# Nanobody mutations against the toxin RelE

Target, the addiction module toxin RelE from Planctomycetota: MAYRVEIDRQALKVMAGLPNKIQRQIAERIDSLADDPFPPDAEQIKGQVDIRRIRSGDYRIAYTIRKNILCVLVLRIGDRKDFYRYFDR

Starting nanobody: EVQLVESGGGLVQAGGSLRLSCAASGFPFKFLAMYWYRQAPGKEREWVAAISLAGKTYYADSVKGRFTISRDNSKNTVYLQMNSLKPEDTAVYYCNVGGIWDDNGPTDYWGQGTQVTVSS

The predicted pose of the binder on its target:
């Protein structure tokens, strides 16, 4: 495993409230970050230098990468509509 | 509150097998990667194995082919099957879930450990 994955408590709460199928899809996307945190569909969030975003269906996963300690931190998980409100404020 | 409780350690002859268990509570177990570490006396704690939230497994080179990590999300438990044990595997084995972040930063949670002793 190339990267250790850490998760924000609020992201865990959002994930726990999702239907089981969506939870599994998001879990698989997060697992892929541990192997390669730079997938081709990752985008930098506007105005947030170190925060990237990937997609899982209608959901978005925001994360940061700490290369020096090989760690990925999942910051937020949300529906595309609610997800960007957190960062625009 | 987060709790991790390891069990299954003991004394075993070289070449033998042990199965460690780590019972977890107080967090949404199925959404987090779980780790096994070990620490021999006078040495730094070293990583042994990991299992991701989707079930991918990873091993340190020193244990590849001999140890198997697995998880049972219905029981909130992670396992370490240790085969072909060597005296060099003697250590306290720790279960870990790491990096749950809140307003105060990350918190790593560790069990109290279970002793594995491999005699020659």
């Amino acid at each position: 495993m190339a990267y250790r994955v850490e998760i924000d408590r609020q992201a865990l709460k959002v994930m726990a409230g999702l239907p089981n199928k969506i939870q599994r899809q998001i879990a698989e996307r997060i697992d892929s970050l541990a192997d390669d945190p730079f997938p081709p569909d990752a985008e930098q969030i506007k105005g947030q230098v170190d925060i990237r975003r990937i997609r899982s269906g209608d959901y978005r996963i925001a994360y940061t990468i700490r290369k020096n300690i090989l760690c990925v931190l999942v910051l937020r998980i949300g529906d595309r509509k609610d997800f960007y409100r957190y960062f625009d404020r | 509150e987060v709790q991790l409780v390891e069990s299954g350690g003991g004394l075993v002859q070289a070449g033998g097998s042990l199965r460690l268990s780590c019972a977890a509570s107080g967090f949404p177990f199925k959404f987090l990667a779980m780790y096994w570490y070990r620490q021999a006396p006078g040495k730094e704690r070293e990583w042994v194995a990991a299992i991701s939230l989707a079930g991918k497994t990873y091993y340190a080179d020193s244990v590849k082919g001999r140890f198997t990590i697995s998880r049972d999300n219905s029981k909130n438990t992670v396992y370490l099957q240790m085969n072909s044990l060597k005296p060099e595997d003697t250590a306290v084995y720790y279960c870990n879930v790491g990096g749950i972040w809140d307003d105060n930063g990350p918190t790593d949670y560790w069990g109290q450990g279970t002793q594995v002793t491999v005699s020659s």

The site combined a helical face of the target (including L12, M15, A16, Q23, A27, I30, D31 and D35) with the neighbouring strand from R4 to D8. In the starting design, CDR1 lay mainly over the nonpolar patch around target L12, CDR2 covered target D31 and D35, and CDR3 ran along the strand. Residues are numbered sequentially along each chain, without an antibody numbering scheme.

All structures and outcomes here were predicted by computer, and no binding was measured. Every mutation was in the binder, and each trial was built on and compared with the current lead, initially the starting design.

## Trial 1: G98D

G98D sent computed binding sharply down. Binder G98, in CDR3, had only grazed target R4 and V5, and with aspartate there the complex could not be placed reliably. Glycine has no side chain, so the replacement may have crowded the strand or brought a negative charge too near target E6.

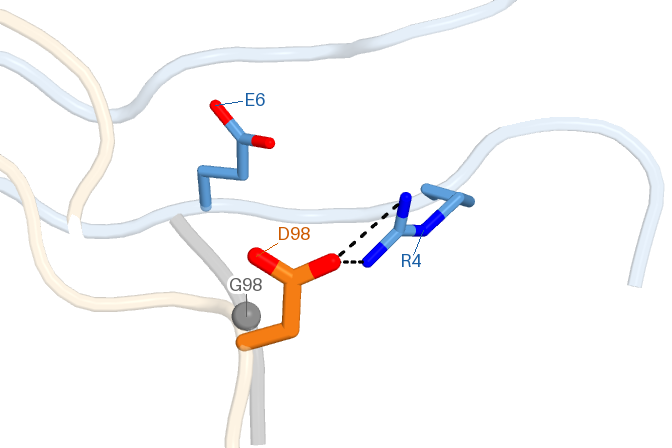
G98D beside target R4 and E6, with the old side chain in gray, the new one in orange and target residues in blue. The close-ups each come from a single predicted structure, whose polar contacts are dashed; the text goes by what most predictions agree on, which may be fewer bonds.

## Trial 2: A54L+G99R

With A54L+G99R, computed binding went up, and the pair became the current lead. In CDR2, leucine kept the alanine's contacts with target E28 and D31 and also reached A27. In CDR3, G99 had made a backbone hydrogen bond with target I7; arginine instead lay along target E6 and formed a salt bridge, despite the like charge of target R66 nearby.

Binder Y35, Y37 and D102 also gained polar contacts with target V5, R4 and R9, respectively. Better helix coverage and charge pairing were both plausible causes, but neither mutation was tested alone.

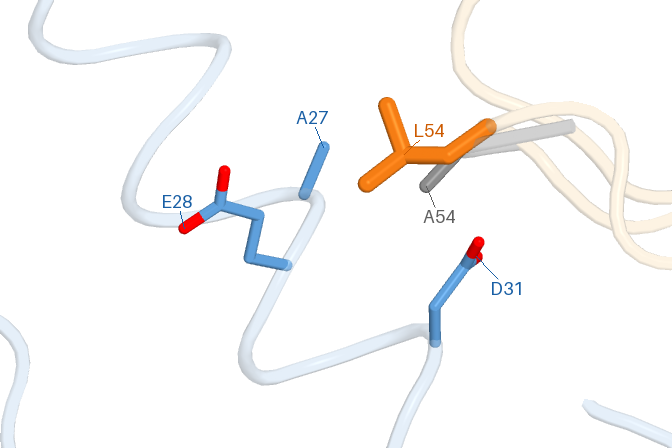
A54L with target A27, E28 and D31.

## Trial 3: G55K

Computed binding held steady with G55K, which was not kept. The CDR2 glycine had brushed target D31, while lysine found no lasting partner, and binder Y35 and I53's predecessor L53 each lost a contact. A positive charge near an acidic patch apparently offered little without a partner in reach.

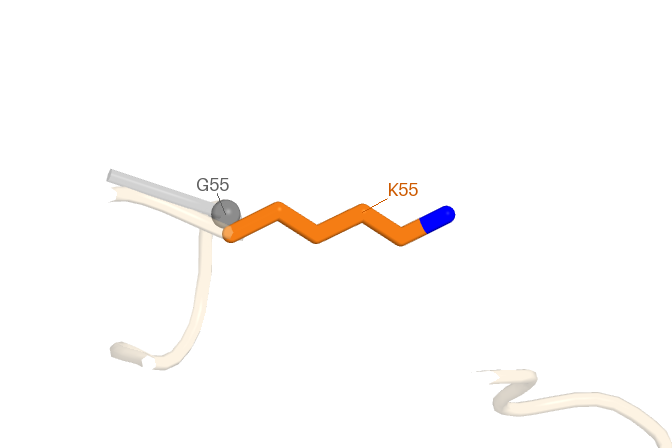
G55K, with no target residue close enough to be drawn.

## Trial 4: K30R

K30R left computed binding essentially unchanged and was set aside. In the current lead, this CDR1 lysine only skimmed target N20 and Q23, and arginine likewise just reached Q23. Exchanging one long, positive side chain for another seemed to matter little at the rim.

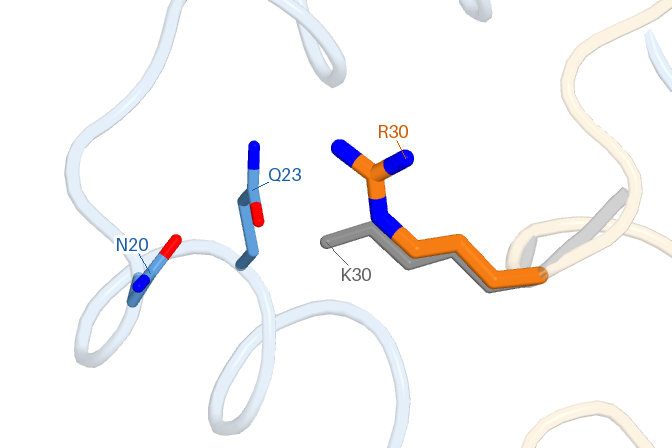
K30R near target N20 and Q23.

## Trial 5: L53I

Computed binding went up greatly with L53I, making this the current lead. Leucine in CDR2 had rested against target A27 and I30 and hydrogen bonded to D31 through its backbone. Isoleucine preserved all of this and also pressed against D31. Binder S52 settled closer on that aspartate, while binder L54 eased away from it.

The two side chains are isomers, so the gain probably came from shape: branching nearer the backbone may have fitted the helix surface more snugly.

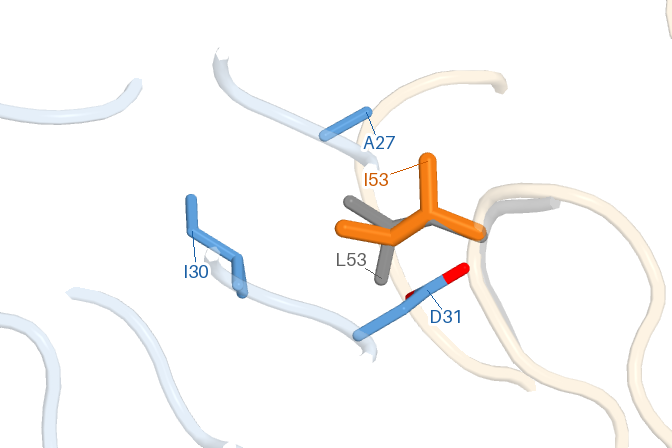
L53I against target A27, I30 and D31.

## Trial 6: P28T

P28T made no appreciable difference to computed binding and was not carried forward. Threonine leaned on target L12 as the CDR1 proline had. Binder R99 and W101 gained contacts with target I7 and binder L32 lost its own, with no net benefit. The proline ring therefore appeared dispensable.

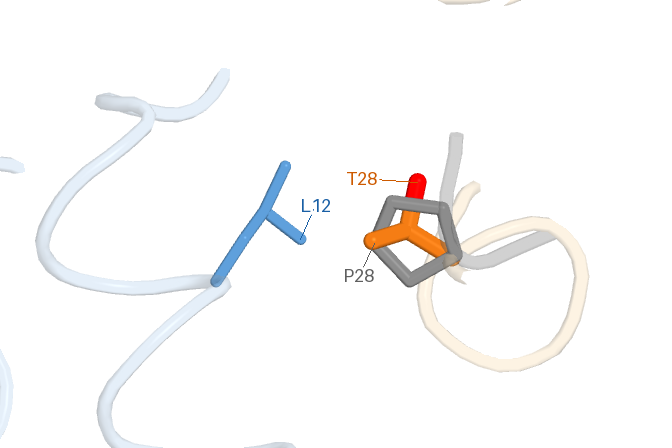
P28T next to target L12.

## Trial 7: L32F+G98E

L32F+G98E drove computed binding far down. Binder L32 had sat against the nonpolar target residues I7 and L12, and binder G98 had lightly touched target R4; the variant had no dependable bound arrangement. Phenylalanine may have been too bulky, but an acid at position 98 had already been damaging alone in trial 1, so glutamate could have accounted for the drop.

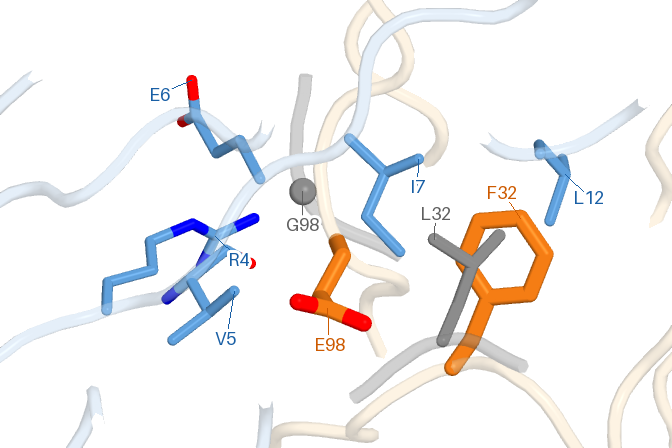
L32F+G98E with target R4, V5, E6, I7 and L12.

## Trial 8: P28G+A33W

P28G+A33W raised computed binding, and both CDR1 mutations entered the current lead. Binder A33 had made no persistent contact. Tryptophan spanned target V5, D31 and A34 and hydrogen bonded to D31, linking strand and helix with a broad ring that carries a hydrogen bond donor.

Glycine at 28 gave up most of the proline's contact with target L12, but binder F27 now lay across target L12, K13 and A16, perhaps because the loop had more freedom. Binder L32 and W101 lost contact with target I7 and D8, respectively. The share of each mutation in the gain remained unknown.

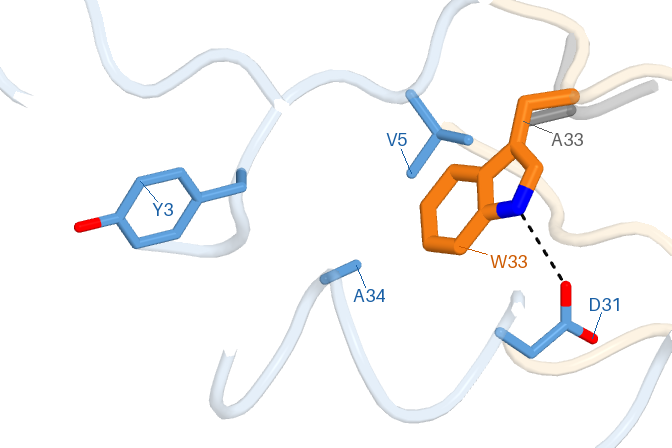
A33W among target Y3, V5, D31 and A34.

## Trial 9: S52R

Computed binding went down steeply with S52R. The small CDR2 serine had nestled against target D31 and hydrogen bonded to it. Arginine formed salt bridges with target D31 and D35, yet binder W33 lost its close packing with D31, binder F27 left target A16, and binder Y35 lost its hydrogen bond to target V5. The long side chain probably disturbed its neighbours, at a cost that the new charge pairs could not repay.

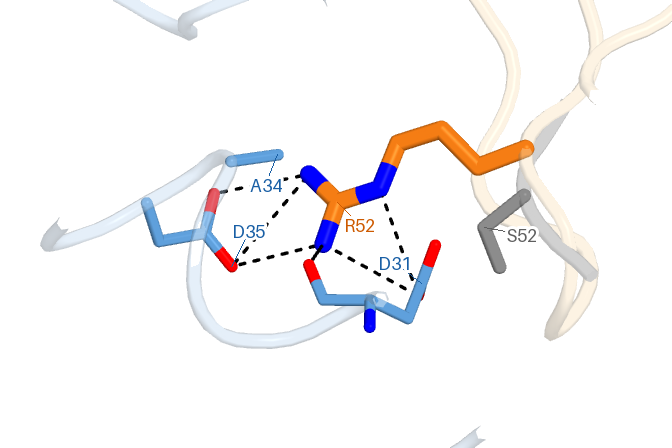
S52R with target D31, A34 and D35.

## Trial 10: N96Q+I100K

N96Q+I100K kept computed binding about level, and the current lead stood. In CDR3, the longer glutamine lost the asparagine's hydrogen bond to target R4. Lysine traded the isoleucine's contacts with target R9 and L12 for contact with L73 and a backbone hydrogen bond with I7. Binder R99 lost its salt bridge to target E6, while binder W33, Y35 and A50 met target M1. Gains and losses may have cancelled.

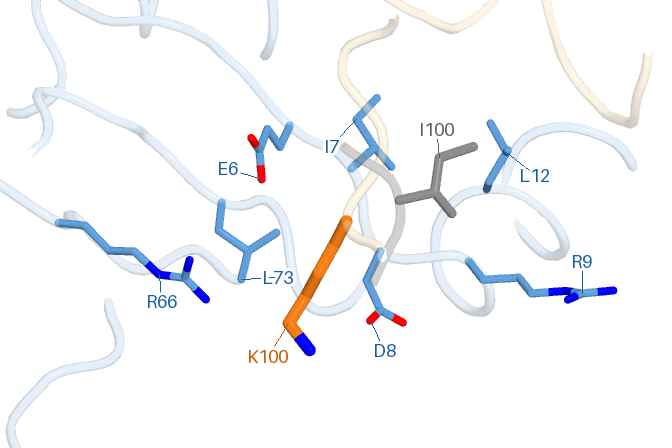
I100K with target E6, I7, D8, R9, L12, R66 and L73.

## Trial 11: F31N+Y58L

A large fall in computed binding followed F31N+Y58L. Binder F31 had covered target M15, A16 and Q23, and binder Y58, in CDR2, had touched target A2 and hydrogen bonded to D35. No trustworthy complex emerged for the variant. Asparagine offers little nonpolar surface and leucine has no hydroxyl, so either loss could have been responsible.

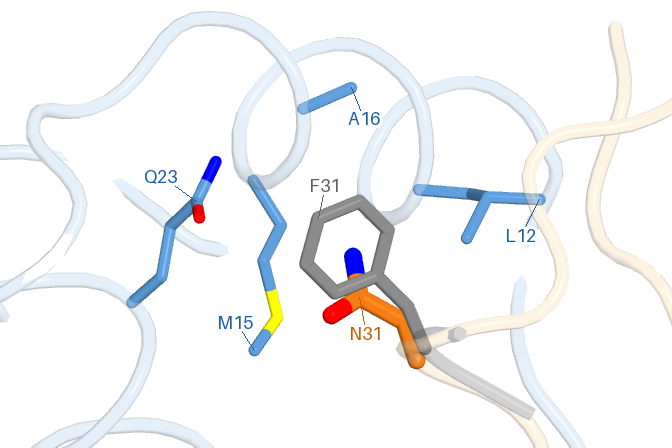
F31N, laid onto the earlier design's pose, near target L12, M15, A16 and Q23.

## Trial 12: D102S

Computed binding hardly moved with D102S, and it was not adopted. The CDR3 aspartate was by now only loosely touching target D8 and R9, and serine just grazed D8. The salt bridge to R9 seen in trial 2 had not persisted, which suggested that this charge contributed little.

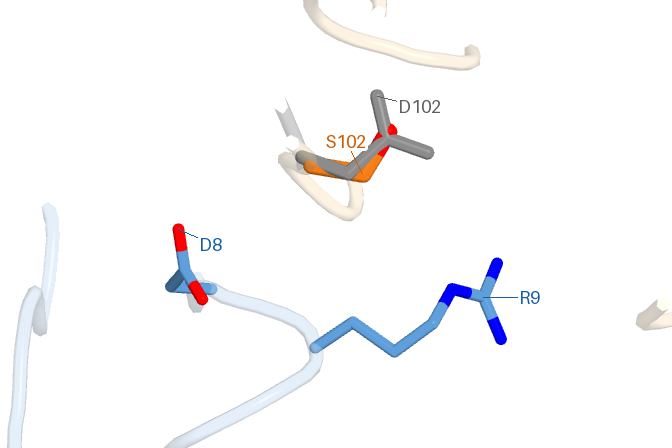
D102S near target D8 and R9.

## Trial 13: I53V+I100L

I53V+I100L brought computed binding down. Valine, a carbon shorter than isoleucine, retained target A27 and the backbone hydrogen bond to D31 but no longer lay against I30 or D31. Leucine at 100 kept target R9 and lost L12, and binder F27 slipped off target K13 and A16. Thinner nonpolar contact was the likely cause, although it could not be assigned to one mutation.

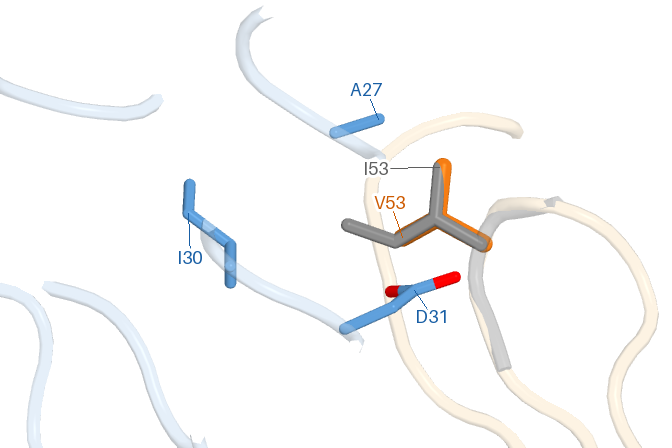
I53V with target A27, I30 and D31.

## Trial 14: F31P+S52Y

With F31P+S52Y, computed binding went down heavily. The variant could not be positioned with any confidence. Proline removed the ring that had covered target M15, A16 and Q23, and tyrosine replaced the serine bonded to target D31. Both changes echoed earlier losses, with a smaller residue at 31 and a larger one at 52, but their effects could not be separated.

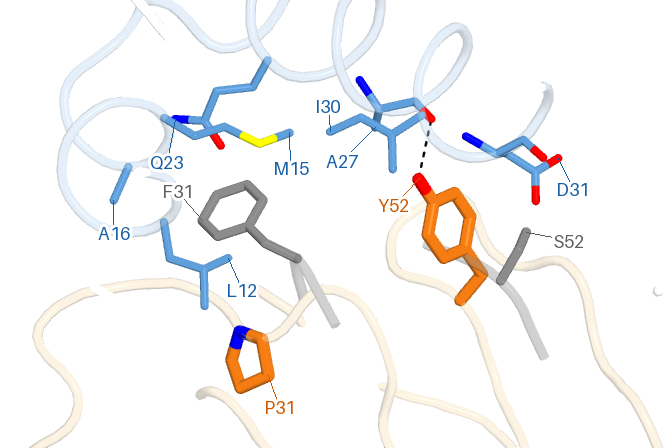
F31P+S52Y with target L12, M15, A16, Q23, A27, I30 and D31.

## Trial 15: F27Y+L54H

F27Y+L54H lowered computed binding. Tyrosine touched target L12, K13 and A16 just as phenylalanine had. Histidine kept the leucine's contacts with target A27, E28 and D31, reached R24, and added hydrogen bonds to the backbone of R24 and E28. The contacts did not explain the decline. Both replacements were more polar, so the cost of shedding water was one possibility.

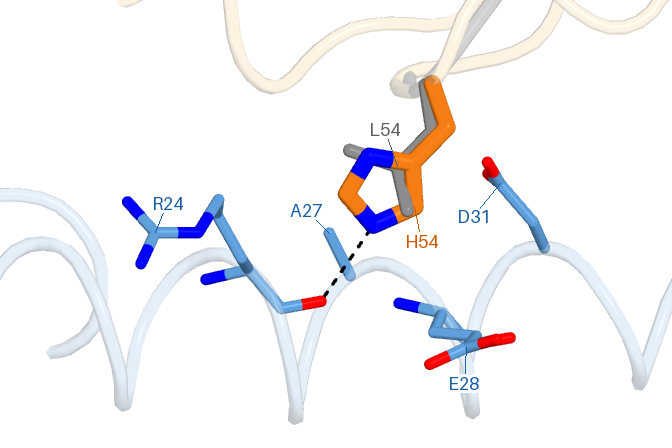
L54H beside target R24, A27, E28 and D31.

## Trial 16: L32Q+Y58N

Computed binding went a long way down with L32Q+Y58N. Binder L32 had rested on target L12, whereas polar glutamine only brushed I7 and L12. The short asparagine at 58 lost the tyrosine's hold on target A2 and D35. Binder F27 also lost its contacts with target L12, K13 and A16, so the interface seemed to loosen at both CDR1 and CDR2.

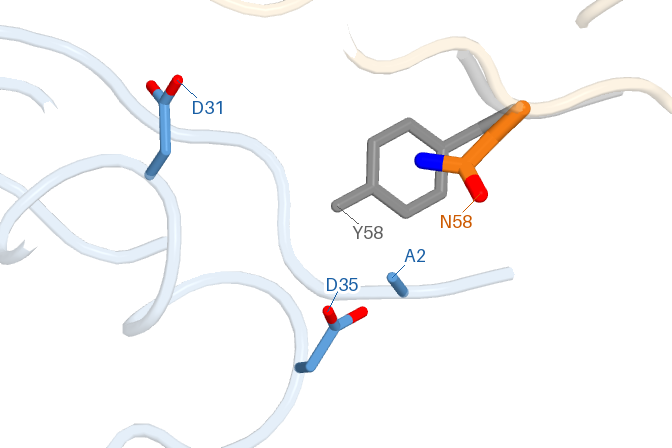
Y58N with target A2, D31 and D35.

## The resulting design

The best design came from trial 8 and carried P28G+A33W+L53I+A54L+G99R. Its computed binding was far above that of the start, and its interface was predicted with confidence.

Final nanobody: EVQLVESGGGLVQAGGSLRLSCAASGFGFKFLWMYWYRQAPGKEREWVAAISILGKTYYADSVKGRFTISRDNSKNTVYLQMNSLKPEDTAVYYCNVGRIWDDNGPTDYWGQGTQVTVSS

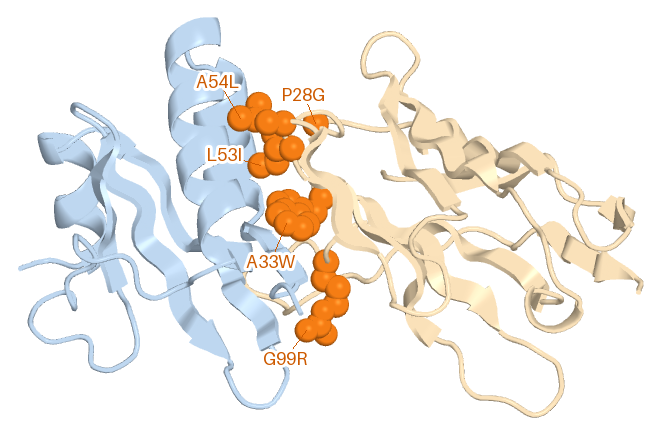
The whole final complex, with the target in pale blue, the binder in pale orange and the side chains that differ from the start as orange spheres.

## What the predictions favored against RelE

The predictions favored nonpolar cover on the target's helices. Isoleucine at binder position 53, against target A27, I30 and D31, gave the clearest single gain. Binder L54 extended that cover, while F27, F31 and L32 shielded the patch around target L12, M15 and A16. Variants that shrank these residues or made them more polar did worse, although always in paired trials.

Around target D31 and D35, the favored arrangement was a small serine at binder 52, tryptophan at 33, tyrosine at 58 and the untested lysine at 56. Along the target strand, binder Y35, Y37 and N96 supplied hydrogen bonds, R99 paired with target E6, and W101 bonded backbone to backbone with target I7 and R9. Binder positions 30, 55 and 102 were indifferent to the changes tried, and 28 did not need proline.

The predictions argued against an acid in place of binder G98, bulk at position 52, and extra salt bridges or hydrogen bonds gained at the expense of close fit.